Q: The target is a bacterial lineage-specific thermal regulator protein, or possibly one domain of it: MATENLEKEMNRGFLQLVILIVLETPMYGYMMMKNMQEKGAVIEESTLYPLMRRLESQGLLTSRWDTSENKARKYYQITEEGKVVRDKLADIVRKQFMLVEKLKGGDIK

The starting binder is a nanobody: DVQLQASGGGSVQAGGSLRLSCVASQNISDIGLRGWYRQVPGSQRERVALILEDFTTVAGSVEGRFTISRDNAKNSIYLQMNNLKPEDSAVYYCRAVNYRDYWGQGTQVTVSS

The predicted pose of the binder on its target:
């Protein structure tokens, strides 16, 4: 019951990192959802777009409109500053995983 | 529209310290990424330090010497620059992002050997 809410809370920060990783390659929202799903990361549209807009407003993503082929699609891509933040977040996640493993082994020093 | 005013530059001897300030014209608590950049004439502007909420990082060339901080009550960010070297001489610009880029006018830092 409460586990689903806790999972969403834990995933919000992690999903932002995943978005920053995936958007090394420019993508529009549908491409992103498909790409993430193929790699085992299921994300709802209602979660993905607000996160992308927030990351853009913060300067970690940029976007461009592409109107070729008679369709308007908004492509997102990580910025250079976004790459710096991404790499630091990835290191934080790695360290958090190592901490969890250490605590499960009972090594508290 | 947000306007940024940078200050605190000047001339110092190598090994000295300076503290740069950047004051925003309005509350920037909803502003995303903020930072300091520097530019030597004829070169591209380079990133020196970034702050996003409590997350901070500095360029490798200034690690251990420069620290970025914020004071949201004063709508300000700061760059504390210690153990300055001649290669740190540049015009320093502050930046704030909220969909749009906002840049300060720059403040000159000159470090003599």
């Amino acid at each position: 019951m409460a586990t689903e809410n806790l999972e969403k809370e834990m995933n919000r920060g992690f999903l932002q990192l995943v978005i920053l990783i995936v958007l090394e390659t420019p993508m529009y929202g549908y491409m992103m959802m498909k790409n993430m799903q193929e790699k085992g990361a299921v994300i709802e549209e209602s979660t993905l777009y607000p996160l992308m807009r927030r990351l853009e407003s913060q300067g970690l993503l940029t976007s461009r409109w592409d109107t070729s082929e008679n369709k308007a699609r908004k492509y997102y891509q990580i910025t250079e500053e976004g790459k710096v933040v991404r790499d630091k977040l990835a290191d934080i996640v790695r360290k958090q995983f190592m901490l969890v493993e250490k605590l499960k082994g009972g090594d508290i020093k | 529209d947000v306007q940024l005013q940078a200050s605190g530059g000047g001339s110092v001897q190598a090994g000295g310290s300076l503290r740069l300030s950047c004051v925003a014209s309005q509350n920037i608590s909803d502003i995303g990424l903020r930072g300091w950049y520097r530019q030597v004439p004829g070169s591209q502007r380079e990133r020196v330090a970034l702050i996003l909420e409590d997350f901070t990082t500095v360029a490798g060339s200034v690690e251990g010497r420069f620290t970025i901080s914020r004071d949201n009550a004063k709508n300000s960010i700061y760059l504390q620059m210690n153990n300055l070297k001649p290669e740190d001489s540049a015009v320093y610009y502050c930046r704030a992002v909220n969909y749009r880029d906002y840049w300060g006018q720059g403040t000159q830092v000159t470090v003599s050997s």

Where do they meet?

A: The site is mostly helical. Numbered sequentially along each chain, it spans target R54, S57 and Q58, loop residues G59 and L60, and a stretch from E80 to I92 that mixes charged and hydrophobic side chains. All structures and binding outcomes here are computed, with no experiment behind them.

Q: Where does the binder candidate L50V/F55L/Y99L stand relative to the start?

A: Behind it in predicted binding. In CDR2, V50 loses leucine's packing against target V84 and only grazes E81, while L55 still meets V85 and K88. In CDR3, L99 loses tyrosine's contact with target E56 and the backbone hydrogen bond to S57. The smaller side chains may fill the interface less well, so the start remains the current lead.

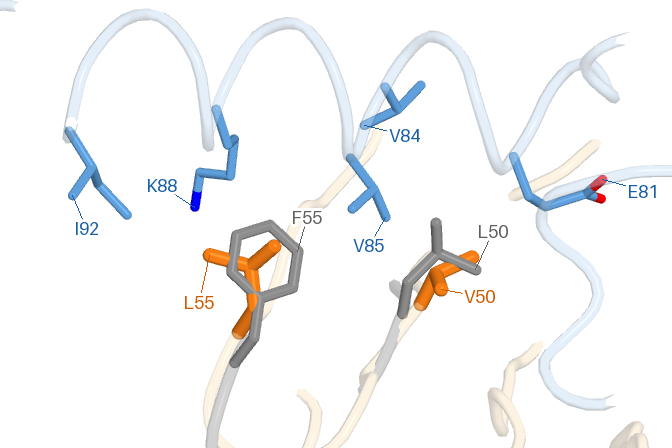
F55L and L50V near target E81, V84, V85 and K88, with old side chains gray, new ones orange and target residues blue. Each close-up shows one of several predicted models, with close polar atoms joined by dashes; the text follows the consensus of the predictions, so the two can differ.

Q: Is E53G/V97I predicted to bind more strongly?

A: No, it appears far weaker, with no reliable placement on the target. Glycine removes the salt bridge to target R54, and isoleucine enlarges a side chain lying against Q58 and G59. Their effects cannot be separated here.

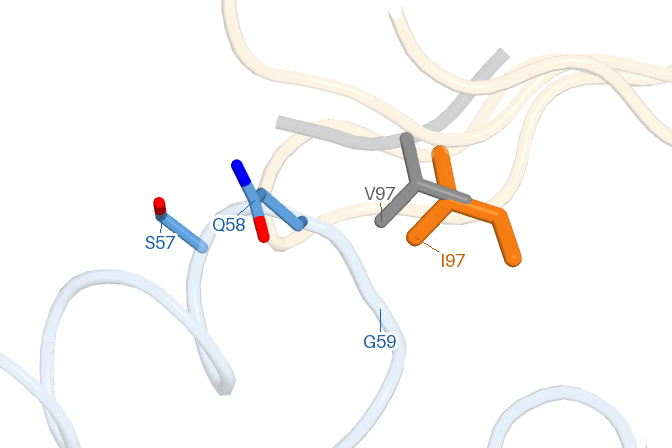
V97I beside target S57, Q58 and G59.

Q: Does L33E/R95F lose or gain affinity?

A: It loses a great deal of predicted affinity and has no convincing binding mode. In the lead, L33 rests against target E81 and R95 forms a salt bridge with it. Removing the positive partner while adding a negative neighbour probably disfavors that glutamate.

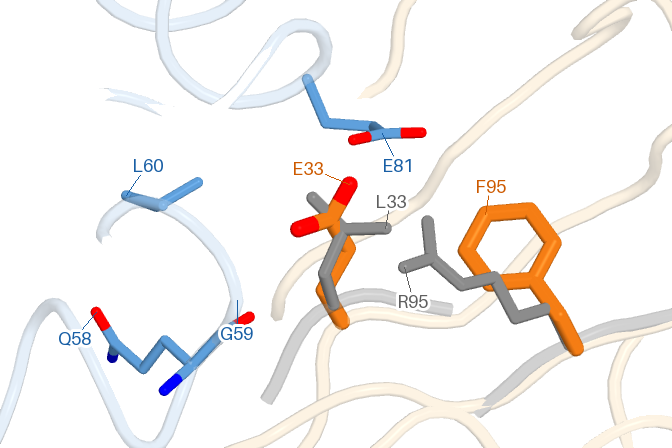
L33E/R95F overlaid on the earlier pose, near target Q58, L60 and E81.

Q: Would L52K/F55G/Y99A bind more weakly or more strongly?

A: Far more weakly, the prediction suggests, and its position is uncertain. The mutations put a charge where leucine meets target Q58 and strip away the rings lying against V85, K88, E56 and S57. Lost packing is a plausible cause.

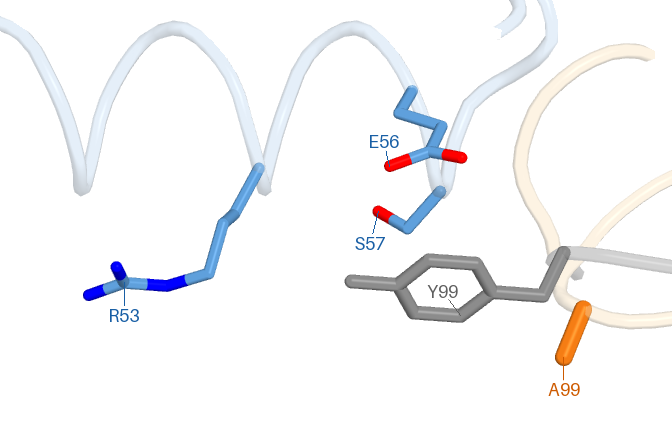
Y99A overlaid on the earlier pose, near target R53, E56 and S57.

Q: Where does E53G/V97K stand against the current lead?

A: Far behind in the modelling, without a dependable docked structure. The salt bridge to target R54 is again removed, and a long, charged lysine replaces the compact valine against Q58 and G59. Either could contribute.

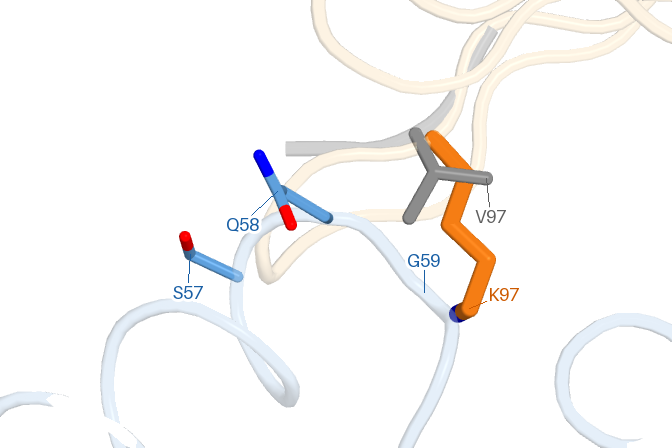
V97K overlaid on the earlier pose, beside target S57, Q58 and G59.

Q: Is F55I/T57V predicted to bind more strongly?

A: Yes, it is expected to, and it becomes the current lead. Binder position 55 shifts its packing from target V85 and K88 to K88 and L89. At binder 57, swapping threonine's hydroxyl for a methyl turns a glancing contact into packing against target V84 and K88. Branched hydrophobic residues seem to suit this patch, where lysine's hydrocarbon stem can also offer nonpolar surface.

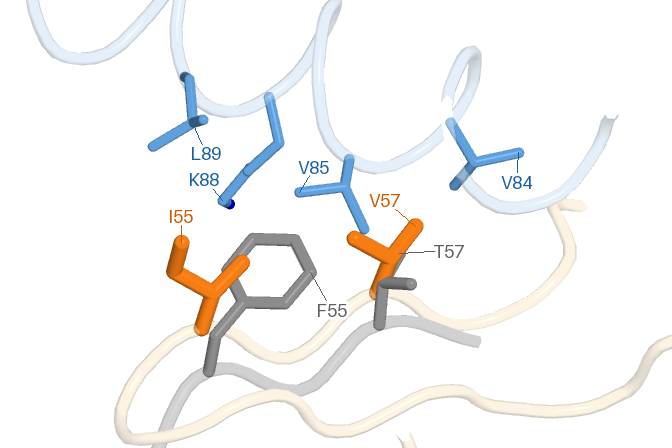
F55I/T57V with target V84, V85, K88 and L89.

Q: Does N98W/Y99N lose or gain affinity?

A: It gains predicted affinity, and both mutations carry forward. Binder N98 only brushes target S57, whereas tryptophan's broad ring lies against S57 and Q58. Binder N99 keeps the backbone hydrogen bond to target S57 and replaces tyrosine's packing with further hydrogen bonding. Both changes may help.

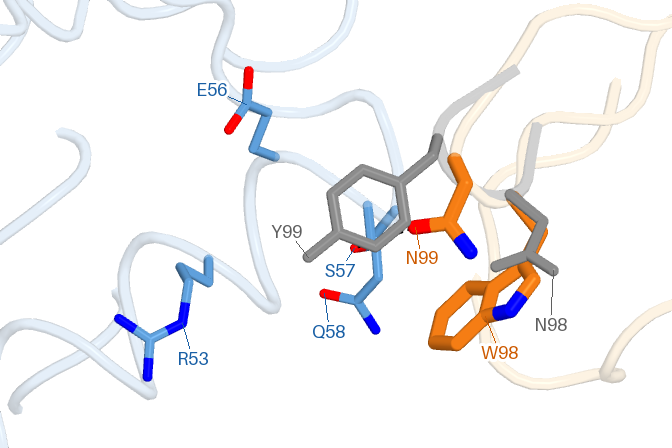
N98W/Y99N with target E56, S57 and Q58.

Q: Would L33N/R95L bind more weakly than this lead, or more strongly?

A: Much more weakly, by prediction, with no trustworthy placement. Polar asparagine replaces a leucine that contacts target L60 and E81, and L95 cannot form the salt bridge to E81. No negative charge is added this time, which suggests the original contacts themselves matter.

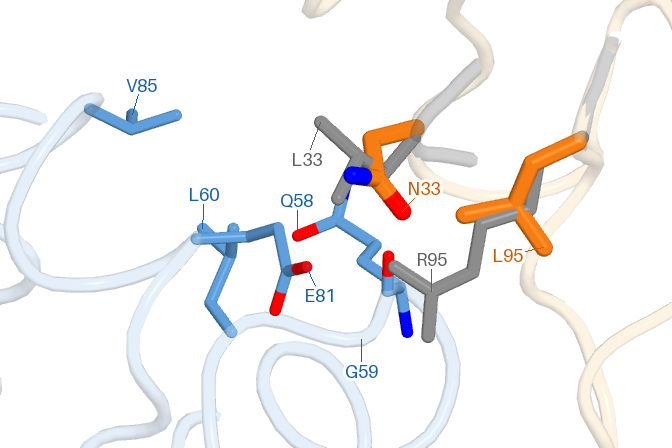
L33N/R95L overlaid on the earlier pose, near target Q58, L60 and E81.

Q: Where does L52G/T56M stand?

A: Far behind in computed binding, with its orientation unresolved. Glycine deletes the side chain touching target L60 in this lead and may loosen CDR2. Methionine adds length where threonine only skims target K88.

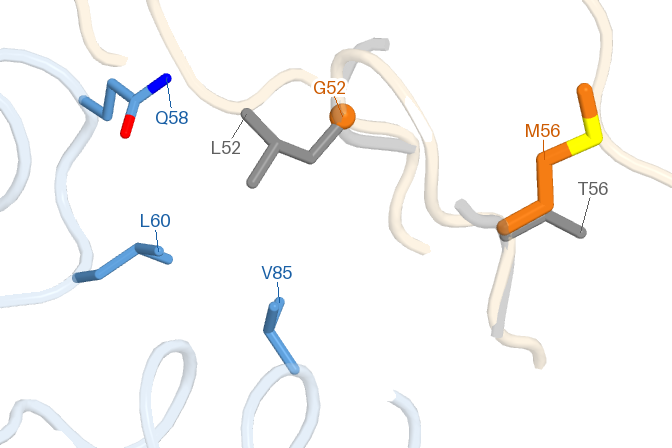
L52G/T56M overlaid on the earlier pose, near target Q58, L60 and V85.

Q: Is I31T/L33P predicted to bind more strongly?

A: No, it is modelled as far weaker, and no clear binding mode emerges. Both CDR1 positions hydrogen-bond to target Q58 through their backbones in the lead. Proline lacks an amide hydrogen and restricts the backbone, so it may disrupt that arrangement.

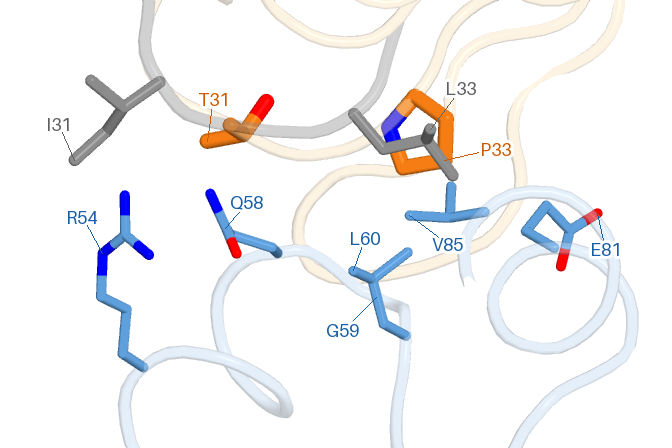
I31T/L33P with target R54, Q58, L60 and E81.

Q: Does I55W/V97M lose or gain affinity?

A: It loses predicted affinity heavily. W55 gives up the packing against target K88 and L89 and merely grazes I92. M97 keeps contact with target G59 but loses Q58. Both replacements may be too large to sit well.

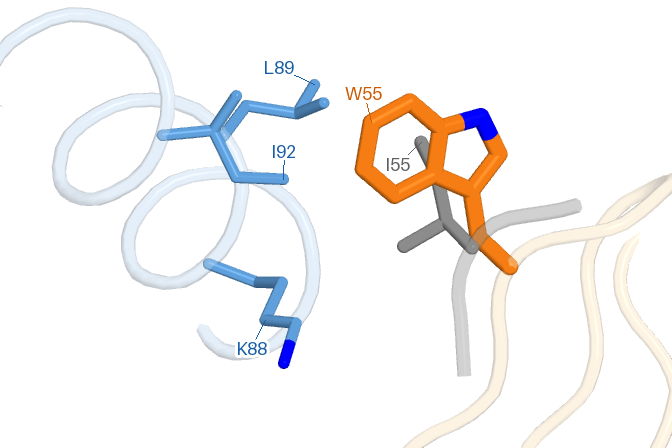
I55W with target K88, L89 and I92.

Q: Would I31D/G32A/V97I bind more weakly or more strongly?

A: More strongly, according to the prediction, making it the current lead. D31 keeps the backbone hydrogen bond to target Q58 and adds packing and a salt bridge with R54. A32 makes no lasting contact, and I97 meets target Q58 and G59 as valine does. Elsewhere, binder R47 gains a salt bridge to target E81 and contact with V84, while binder L33 loses its backbone bond to Q58. The new charge pairs plausibly explain the gain, though no mutation is isolated.

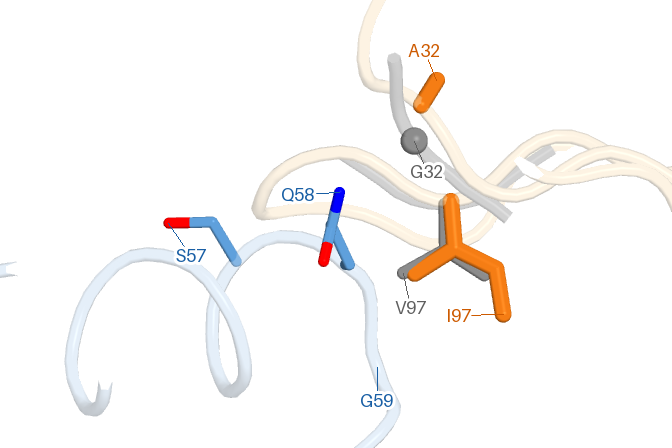
V97I and G32A with target S57, Q58 and G59.

Q: Where does D31V/L50F/I55W stand against that lead?

A: Far behind in predicted binding, with no reliable fit. Valine cannot form the salt bridge to target R54. The large rings may also crowd the helix, where binder L50 meets target E81 and V84, and binder I55 meets K88 and L89.

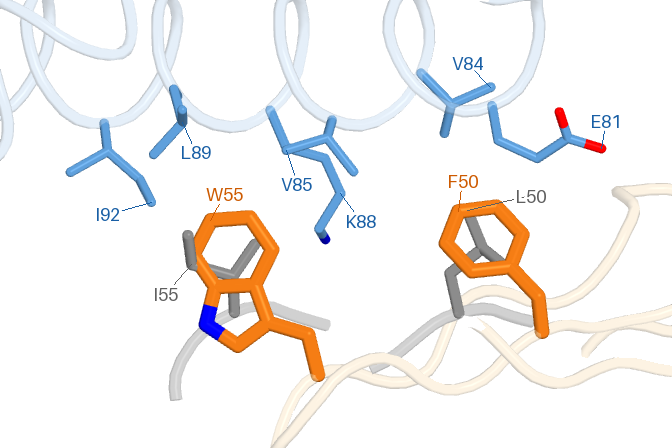
I55W and L50F with target E81, V84, K88 and L89.

Q: Is E53G/D54E/R100G predicted to bind more strongly?

A: No, it appears comparable in the prediction, so the lead stays. Binder positions 54 and 100 have no stable target contact before or after. G53 loses the salt bridge to target R54, and binder L52 loses contact with Q58. Perhaps E53 is dispensable now that D31 also pairs with R54.

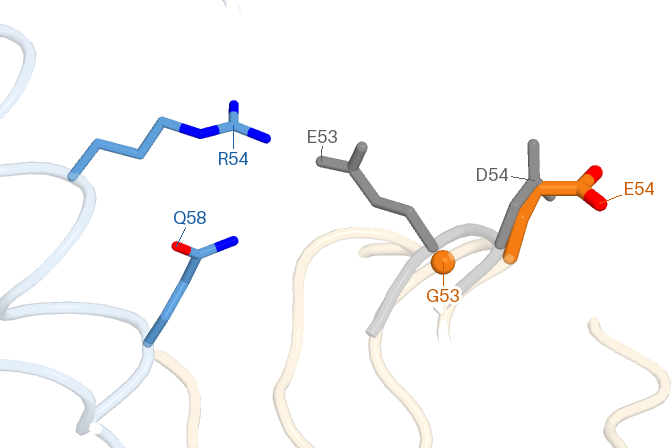
E53G and D54E with target R54 and Q58.

Q: Does E53G/T56K lose or gain affinity?

A: It shows a large computed loss. The bridge from binder 53 to target R54 goes, and K56, like threonine, only skims K88. In CDR3, W98 loses its packing against target S57 and Q58, and N99 loses a hydrogen bond to S57. Since the previous candidate tolerates E53G, suspicion falls on T56K or the combination.

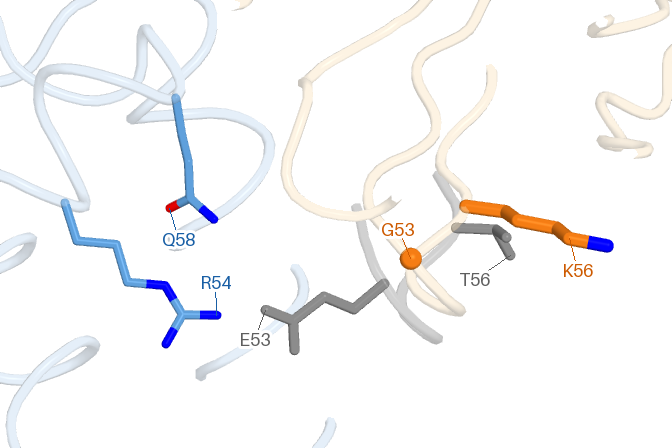
E53G/T56K with target R54 and Q58.

Q: Would R34K/T56K bind more weakly or more strongly?

A: More weakly is the expectation, so the lead is unchanged. Binder 34 has no lasting contact either way, and 56 still only brushes target K88, so the local contacts explain little. Elsewhere, binder R47 loses its salt bridge to target E81, and binder L52 its contact with Q58.

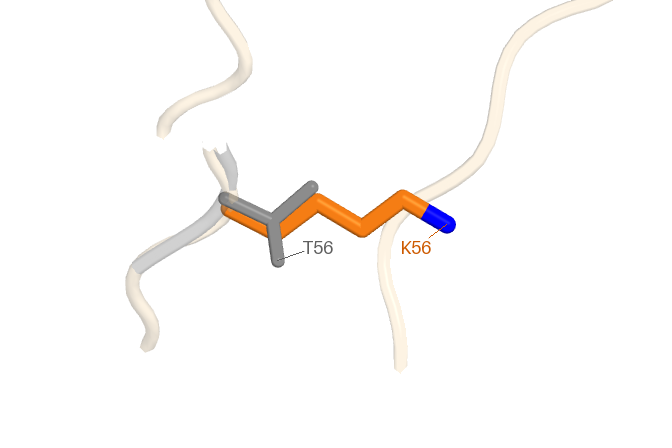
T56K, with no target residue close enough to be drawn.

Q: Which design is best overall?

A: The one carrying I31D/G32A/F55I/T57V/V97I/N98W/Y99N. It is predicted to bind far better than the start, with moderate confidence in its interface. Its sequence is: DVQLQASGGGSVQAGGSLRLSCVASQNISDDALRGWYRQVPGSQRERVALILEDITVVAGSVEGRFTISRDNAKNSIYLQMNNLKPEDSAVYYCRAIWNRDYWGQGTQVTVSS

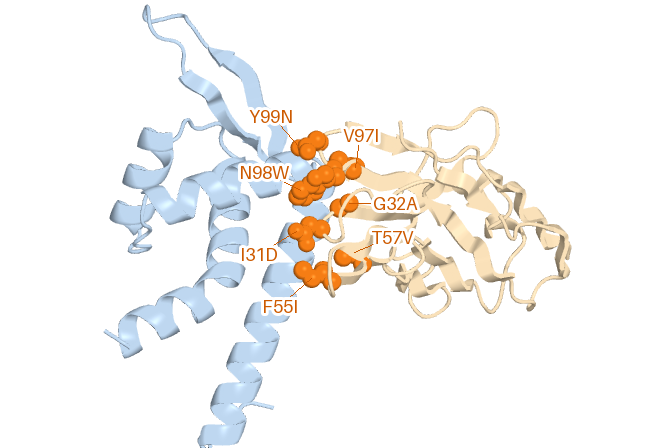
The final complex, with the target pale blue, the binder pale orange and side chains that differ from the start as orange spheres.

Q: What does this target want from a binder?

A: The predictions favor complementary charges around target R54 and E81. Acidic D31 and E53 on the binder pair with R54, although E53 may be optional when D31 is present. Binder R47 and R95 pair with E81, supported by a hydrogen bond from Y37 and packing from L33.

They also favor medium-sized, branched hydrophobic residues, binder L50, I55 and V57, along target V84, K88 and L89. Around target S57 to G59, they favor packing from binder L52, I97 and W98, with hydrogen bonds from N99 and the backbone of D31.

The changes to avoid are less certain, because every candidate combines mutations. Predicted binding falls in those that replace binder L33 or R95, put glycine or lysine at 52, put glycine or tryptophan at 55, or place long lysine or methionine side chains at 56 or 97.